# A minibinder on the strand edge of a tail fiber assembly protein

## The covered surface

The binder covers a patch of a tail fiber assembly protein where a short strand, nearby loops and helical turns expose both backbone and hydrophobic side chains, with charged residues at the rim. The 65-residue minibinder meets it with two strands and a helix. Every structure and binding outcome described here comes from computation, and none from measurement.

Target sequence: MQLSFFNFTEYNPQRTAETLPLIKQGVVFIKDNNGNDWRKLAKELAKNKELVHYIVVDKYNAVAAYANDPTLLFPVNCDLYIVESVPVDKFADCYYEWSYVNGKFVKHSELQKVIAEERLQEEQAWVEGQLDTEEDEERIIALHKFRADLLLLVMSDAPHIDWPVRP

Starting binder sequence: MSSRRLAELVAFRLRSGRMVFVPIYFDDDGTVSAEPVAGYDKLSPEEREDLETLARDYVEEEARR

Structure prediction before any mutation:
């Protein structure tokens, strides 16, 4: 069973007895990069009651939507994944709170905090390297202030952190 | 008290070019209905009339099937 479907984009379906009324009603059709029409695919997937967790992931890896029933989703310009579990109860209420990267869920606040912590480590290494070789007294004072300012940062405020400027 | 089942999410293209998503429900007694979209208040009056026509026509056609 295919468990991922990529890059659903809008298309103009062939006019048939099935599609013509929908076309006249202004219904939008999308298909994945393998040509699977979403309306048909969703109905076929819904027949398998063992497939329970459907996520829609945008091009920035953010989880845009979740449902237990794929016919309740419309993954335009997104990927669709069928997963064995979701990270929290009531995941449908977690609109854009999570990313799905390499098969794993990462909460956005945690991702931003990790990025900020990596930057903090980089800035701390930089200032220590500068202090090891700097001989100008005024710049040494500025480097100490920069280092002290780094220690005052609160990583849980990410991404809204006022990074001090390297002297 | 009728039970309502969310049957599908349908995307419509308005004449303005905007794409909107409309949840469509089937009741246990065979009635078909649509709910207002999120962000309905952000649509122009022309867009609202367009959407209401499209959704009504879709519901009426689905009810005949």
């Amino acid at each position: 069973m295919q468990l991922s479907f990529f890059n659903f984009t809008e298309y103009n379906p062939q006019r048939t007895a099935e599609t013509l009324p929908l076309i006249k009603q202004g219904v939008v059709f999308i298909k994945d990069n393998n040509g699977n029409d979403w309306r048909k695919l969703a109905k076929e997937l819904a027949k398998n009651k063992e497939l329970v967790h459907y996520i829609v992931v945008d091009k920035y890896n953010a989880v845009a939507a979740y449902a237990n029933d794929p016919t309740l989703l419309f993954p335009v310009n997104c990927d669709l994944y069928i997963v064995e579990s979701v990270p929290v109860d009531k995941f449908a209420d977690c609109y854009y709170e999570w990313s799905y990267v390499n098969g794993k869920f990462v909460k956005h606040s945690e991702l931003q905090k990790v990025i900020a912590e990596e930057r903090l480590q980089e800035e701390q290494a930089w200032v220590e390297g500068q202090l090891d070789t700097e001989e100008d007294e005024e710049r040494i004072i500025a480097l100490h202030k920069f280092r002290a300012d780094l220690l005052l940062l609160v990583m849980s405020d990410a991404p809204h952190i006022d990074w001090p400027v390297r002297p | 008290m009728s039970s309502r089942r969310l049957a599908e999410l349908v995307a419509f293209r308005l004449r303005s070019g905007r794409m909107v998503f409309v949840p469509i429900y089937f009741d246990d007694d065979g009635t078909v209905s649509a709910e207002p979209v999120a962000g309905y208040d952000k649509l122009s009056p022309e867009e609202r009339e367009d959407l209401e026509t499209l959704a009504r026509d879709y519901v009426e056609e689905e009810a005949r099937r």

The binder's first strand runs along the patch, with L9, A11 and R13 hydrogen bonding backbone to backbone with target T71, V28 and G26, respectively. Its second strand lays M19 and F21 over the target's V28, F74 and V76, and its helix brings Y58 against target L22 and V27. Each step mutates the reference, meaning the best design so far, and is compared with it. Mutated positions always belong to the binder.

## The first strand and its neighbours

Step 1 makes F12D, replacing a ring that rests on target V27. Predicted binding is much weaker, and the variant cannot be placed with confidence. Aspartate probably both removes the hydrophobic cover from the valine and puts a charge where water has little access.

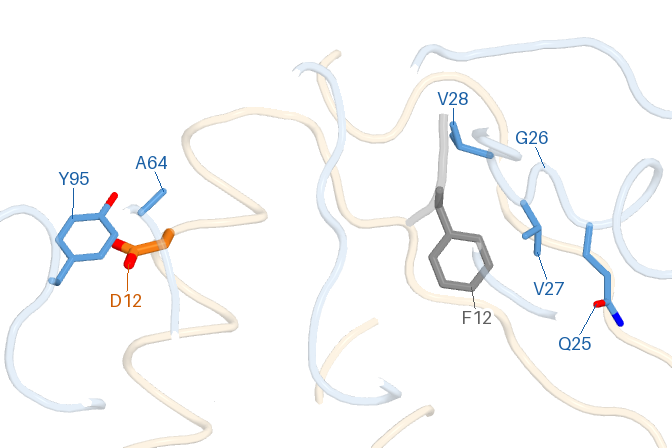
F12D overlaid on the earlier design's pose near target Q25, G26, V27 and V28, with the old side chain gray, the new one orange and target residues blue. Dashes in these pictures mark polar contacts in a single prediction; the discussion ignores those that don't recur across predictions.

Step 2 combines L9V/A11T/F21L/R65I. L9 lies against target L72 and L73, A11 against V28 and F74, and F21 against F74 and V76, while R65 grazes target P21 and L22. The variant ranks lower and has no reliable pose. Several hydrophobic contacts may be reshaped at once, but no single mutation can be blamed.

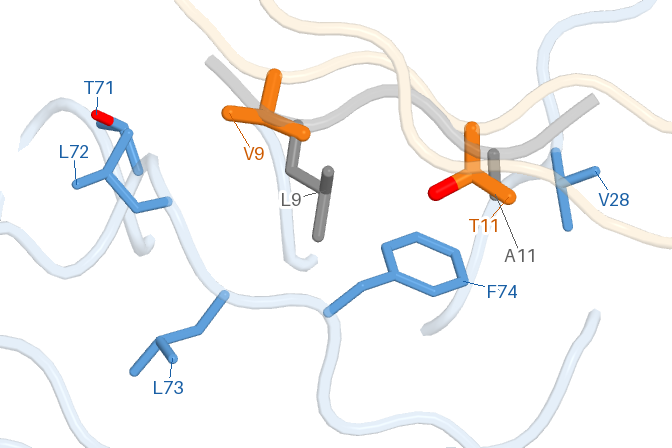
A11T and L9V beside target V28, T71, L72, L73 and F74.

In step 3, F12Y/E62Q alters the ring on target V27 and a glutamate that only brushes target R39. Computed binding goes down sharply, leaving the binder's position uncertain. The site around F12 may lack room or a partner for a hydroxyl, although the charge lost from E62 could also contribute.

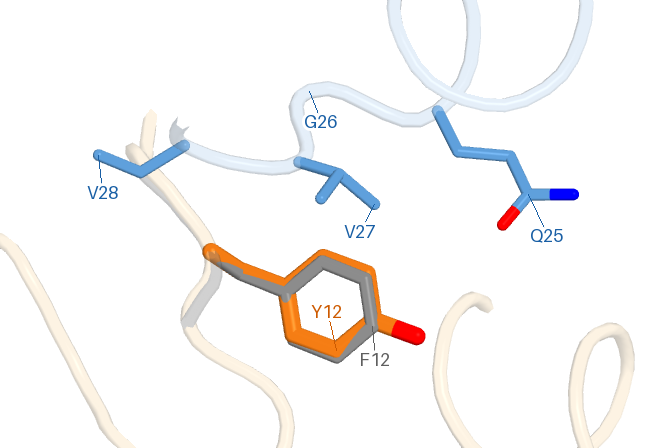
F12Y near target Q25, G26, V27 and V28.

## The second strand and the helix

Step 4 introduces P23L at a second-strand position with no persistent target contact. This is a better predicted binder and becomes the reference. L23 only grazes target L72, and binder F21 loses its contact with target V76, so added packing hardly explains the gain. More plausibly, the strand benefits from losing proline, which restricts the backbone and has no amide hydrogen to donate.

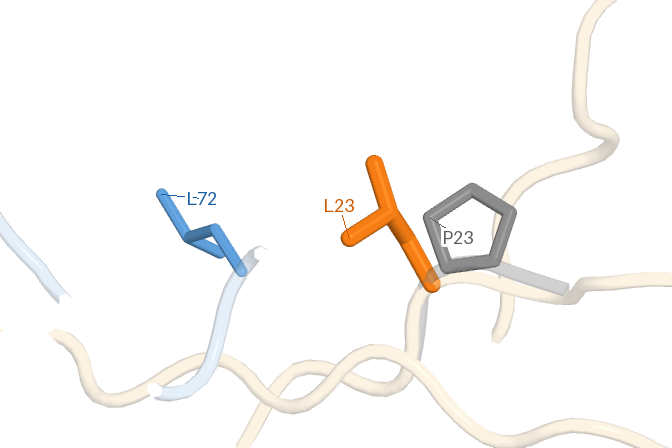
P23L next to target L72.

Step 5 applies A7H/F12V/L23E/Y58N. A7 hydrogen bonds through its backbone to target T71, F12 covers V27, and L23 skims L72; binder Y58 lies on target L22, Q25 and V27 and hydrogen bonds to R39. The predicted effect is strongly negative, and no dependable complex emerges. Removing both rings from target V27 is a likely cause, though the other mutations may add to it.

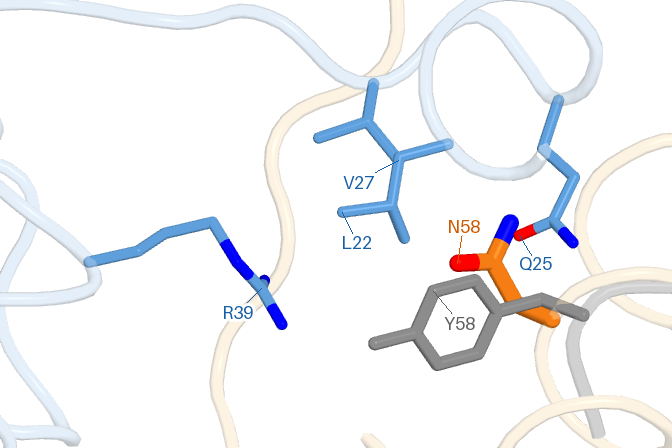
Y58N among target L22, Q25, V27 and R39.

Step 6 makes F12Q/R13K/L54F/E61P. Beside F12 on target V27, binder R13 forms a salt bridge with target E10 and pairs with the backbone of G26, while L54 and E61 lightly touch target Q25. The variant ranks far lower, with its placement unresolved. A polar residue at 12 and a proline within the helix are both plausible liabilities.

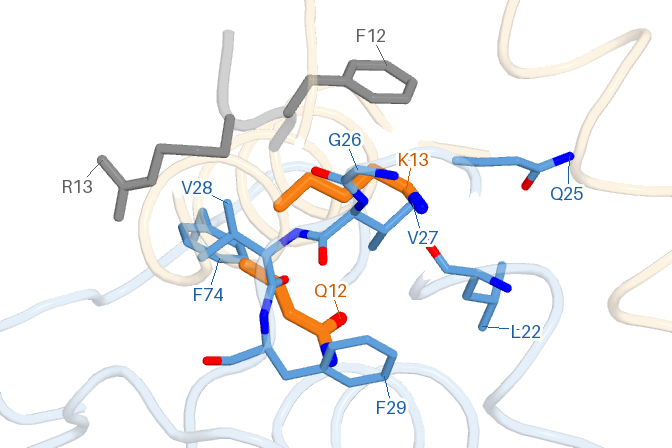
R13K and F12Q overlaid on the earlier design's pose, near target Q25, G26, V27 and V28.

Step 7 tests R4V/F21Y/D28E/Y58F. Binder R4 and D28 have no stable target partner, F21 rests on target F74, and Y58 has the contacts described above. Predicted binding is about the same, so the reference stays. Y21 still meets target F74, and F58 keeps L22, Q25 and V27 while giving up the hydrogen bond to R39. The ring at 58 therefore appears to matter more than its hydroxyl.

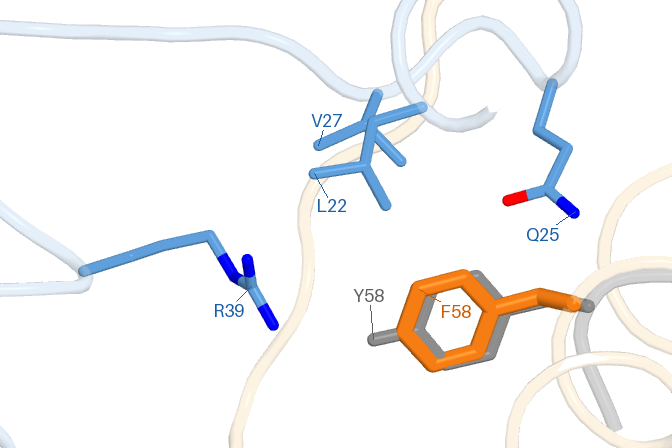
Y58F with target L22, Q25, V27 and R39.

## The strand pairing and the periphery

In step 8, A7I enlarges the residue whose backbone bonds to target T71. The result is a poorer predicted binder. That hydrogen bond survives and binder L6 gains packing against target L72, so the contacts do not account for the decline. A bulky side chain may simply fit this end of the strand less well.

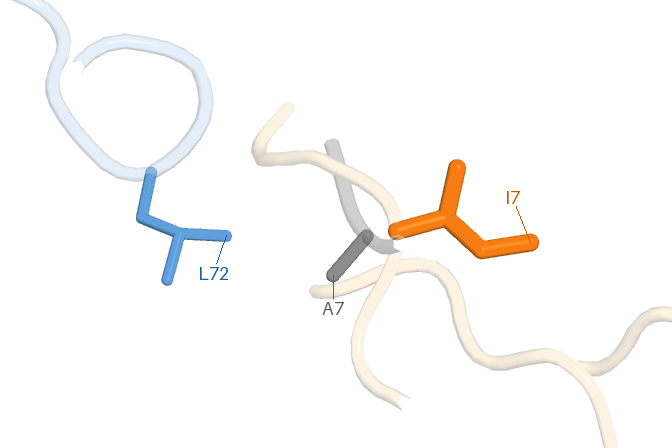
A7I close to target L72.

Step 9, L23V, shortens the leucine that skims target L72. The ranking is essentially unchanged, and leucine is retained. V23 has no lasting target contact, while binder L9 picks up target F74. This supports the inference that step 4 owes more to removing proline than to reaching the target.

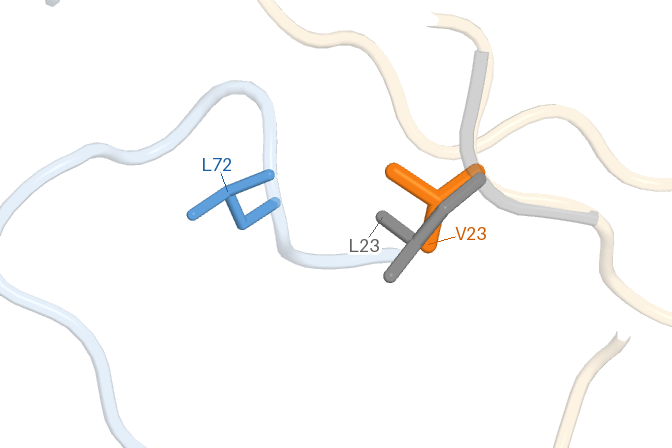
L23V and target L72.

Step 10 makes A11Y, where alanine pairs with the backbone of target V28 and nestles against V28 and F74. Computed binding goes down steeply, and no credible pose is found. The paired backbones probably leave space for little more than a methyl group, so a ring would push them apart.

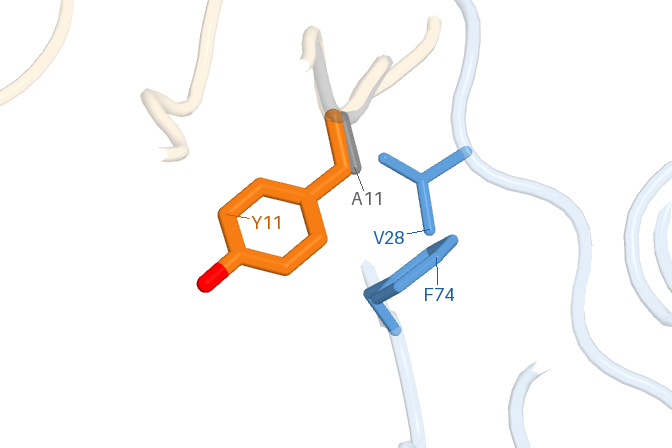
A11Y beside target V28 and F74.

Step 11, R4V/R65Q, replaces loop arginines that make no steady contact with the target in this reference. The predicted effect is neutral, and neither mutation is kept. The new residues also stay clear of the target, suggesting that these charges contribute little.

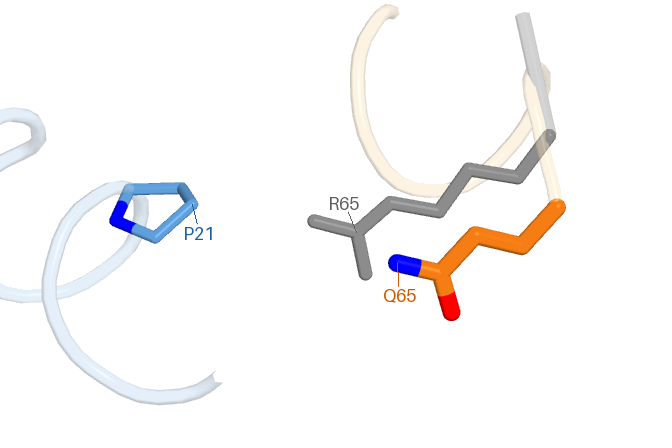
R65Q with target P21.

Step 12 combines R4D/A11L/R13S/L54Q. Binder R4 is free of the target, A11 fits against target V28 and F74, R13 engages target E10 and G26, and L54 grazes target Q25. Predicted binding is far weaker, with no trustworthy arrangement of the chains. Crowding at 11 would agree with step 10, but serine at 13 also cannot form a salt bridge, and the effects are not separable.

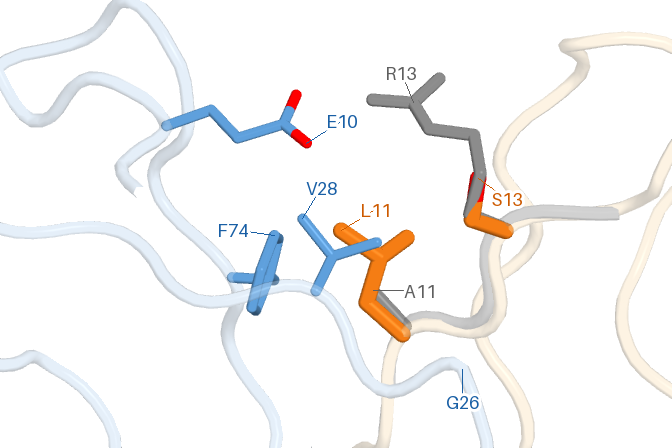
A11L and R13S overlaid on the earlier design's pose, with target E10, G26, V28 and F74.

Step 13 introduces L6R/R48K at positions that have no consistent target contact in the reference. The variant ranks higher, and both mutations are carried forward. Neither new residue engages the target, and binder E8 loses its salt bridge to target R39, so the contacts leave the gain unexplained. Exchanging an exposed leucine for a charged residue might suit the binder's surface, but L6R is not tested alone.

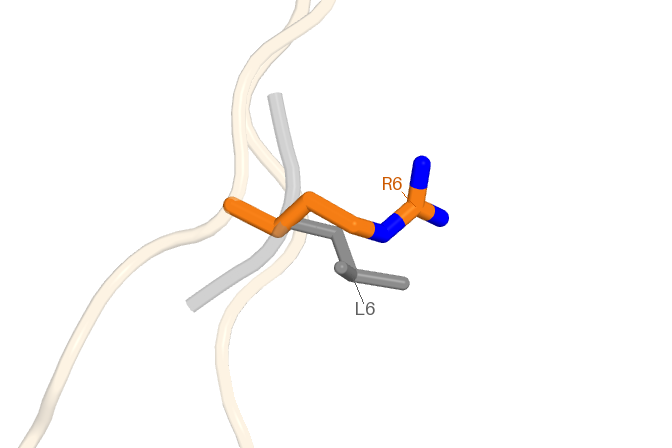
L6R, with no target residue close enough to be drawn.

## The hydrophobic patches and their rim

Step 14 makes L9V/A11T/F21V/E61Y. L9 and A11 pair with the target backbone and pack against its L72, L73, V28 and F74; F21 covers target F74, and E61 brushes target Q25. The predicted effect is negative. The backbone bonds persist and T11 keeps alanine's partners, but V9 no longer reaches target L73, V21 loses F74, and Y61 only grazes target P21. As in step 2, which shares L9V/A11T, smaller side chains at 9 and 21 may leave the patch poorly covered.

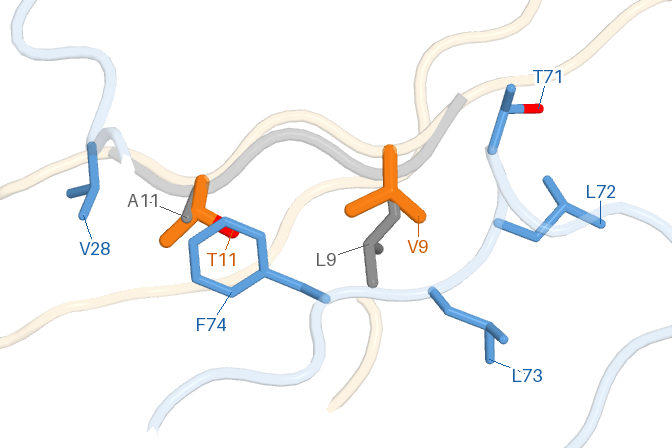
L9V and A11T against target V28, T71, L72, L73 and F74.

In step 15, F21Y/R56Q changes the ring on target F74 and a helix residue without a regular target partner. Computed binding holds level, and the reference stands. Y21 maintains the contact with F74 and Q56 makes none. As in step 7, position 21 seems to accommodate either ring.

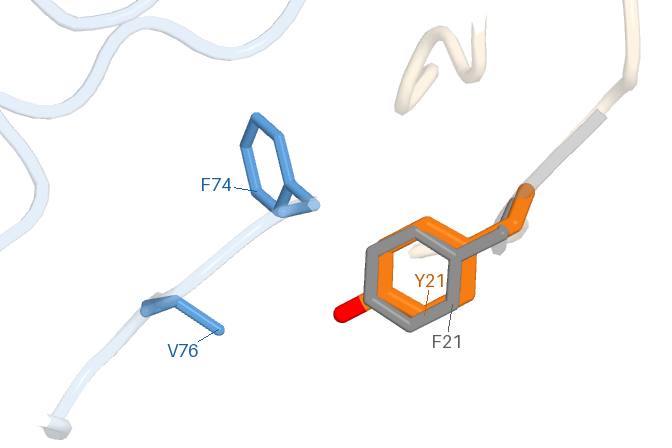
F21Y near target F74 and V76.

Step 16 applies E8F/Y58S. E8 at this point lightly touches target K43, T71 and L72, while Y58 still covers target L22, Q25 and V27 and bonds to R39. This is a much poorer predicted binder. F8 packs against target K43 and T71, and S58 is left with a hydrogen bond to Q25; binder F12 gains target Q25, and E61 gains P21 and Q25. These additions apparently cannot replace the ring at 58, although E8F may carry its own cost.

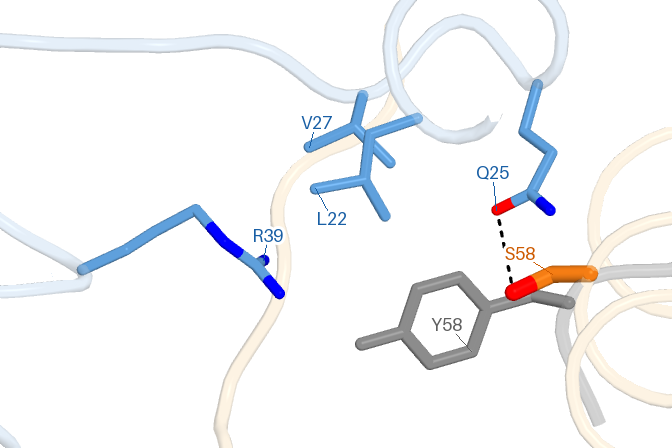
Y58S among target L22, Q25, V27 and R39.

Step 17 combines M19R/V20A/F21Y/Y58F. M19 rests on target V28, V20 has no firm target contact, F21 lies on target F74, and Y58 keeps its earlier partners. Predicted binding is stronger, and this variant becomes the reference. R19 forms a salt bridge with target E10 while packing on V28 and V76. A20 stays off the target, Y21 keeps target F74, F58 packs only on V27, and binder E8 regains target R39. Arginine plausibly suits position 19 because its long stem covers the valines while its tip reaches the acid. The ring changes appear in neutral steps, which points toward M19R, but nothing separates it from V20A or a joint effect.

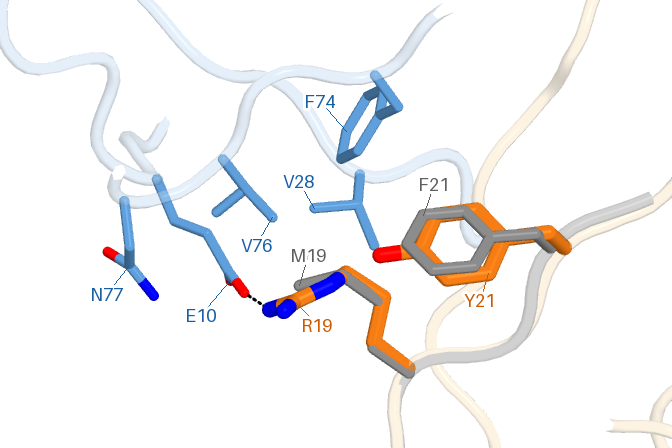
M19R and F21Y with target E10, V28, F74, V76 and N77.

Step 18, E8L/F12N, replaces the glutamate paired with target R39 and the ring on target V27. The variant ranks far lower and yields no convincing pose. Since step 13 improves despite losing that salt bridge, the polar replacement of F12 is the likelier cause.

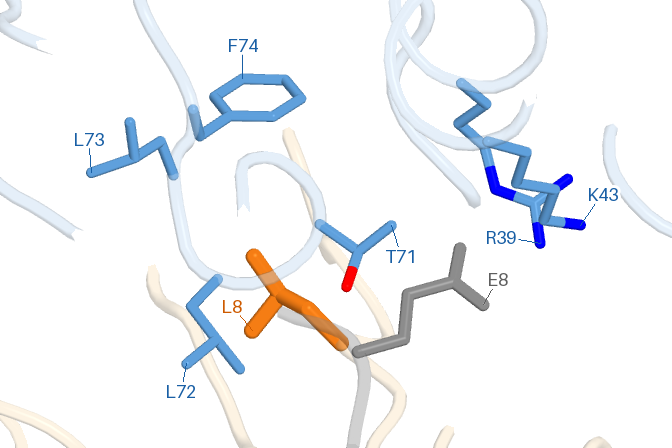
E8L overlaid on the earlier design's pose, near target R39, K43, T71 and L72.

Step 19 makes E61Y at the helix position that brushes target Q25. Predicted binding barely moves, and the mutation is not adopted. Y61 packs against target P21 and Q25, so extra contact at this rim seems to be worth little.

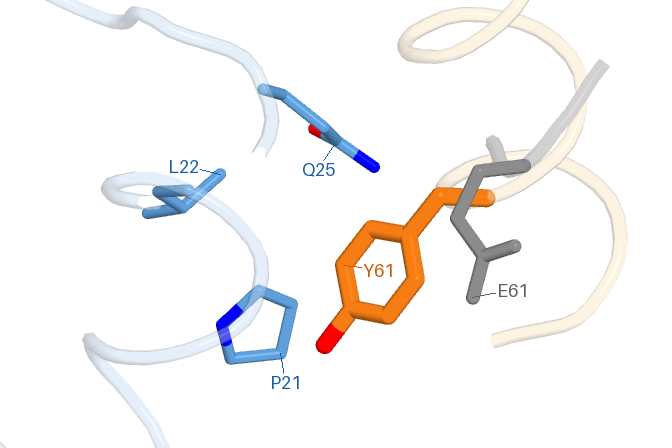
E61Y beside target P21, L22 and Q25.

## The resulting interface

The best design is that of step 17, carrying L6R/M19R/V20A/F21Y/P23L/R48K/Y58F. It ranks far higher than the start, and its interface is predicted with confidence.

Final binder sequence: MSSRRRAELVAFRLRSGRRAYVLIYFDDDGTVSAEPVAGYDKLSPEEKEDLETLARDFVEEEARR

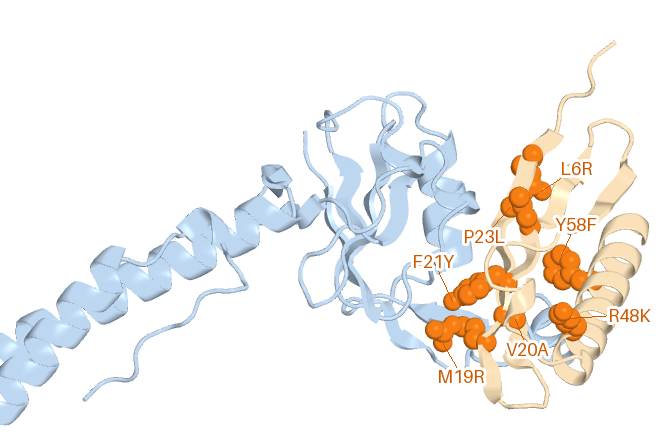
The final complex, with the target pale blue, the binder pale orange and side chains that differ from the start as orange spheres.

The predictions favor a binder strand that hydrogen bonds to target T71, V28 and G26, with alanine at 7 and 11 and leucine at 9 to cover target L72 and L73. Target V27 is best served by binder V10, phenylalanine at 12 and an aromatic ring at 58, and target F74 by phenylalanine or tyrosine at 21. Around this core, the best design places R13 and R19 against target E10, and E8 against target R39, though none of these salt bridges is tested in isolation.

The predictions argue against bulk at 7 or 11, proline at 23 and any replacement tried for F12. With less certainty, because the mutations come in groups, they also disfavor shrinking the side chains at 9, 21 or 58.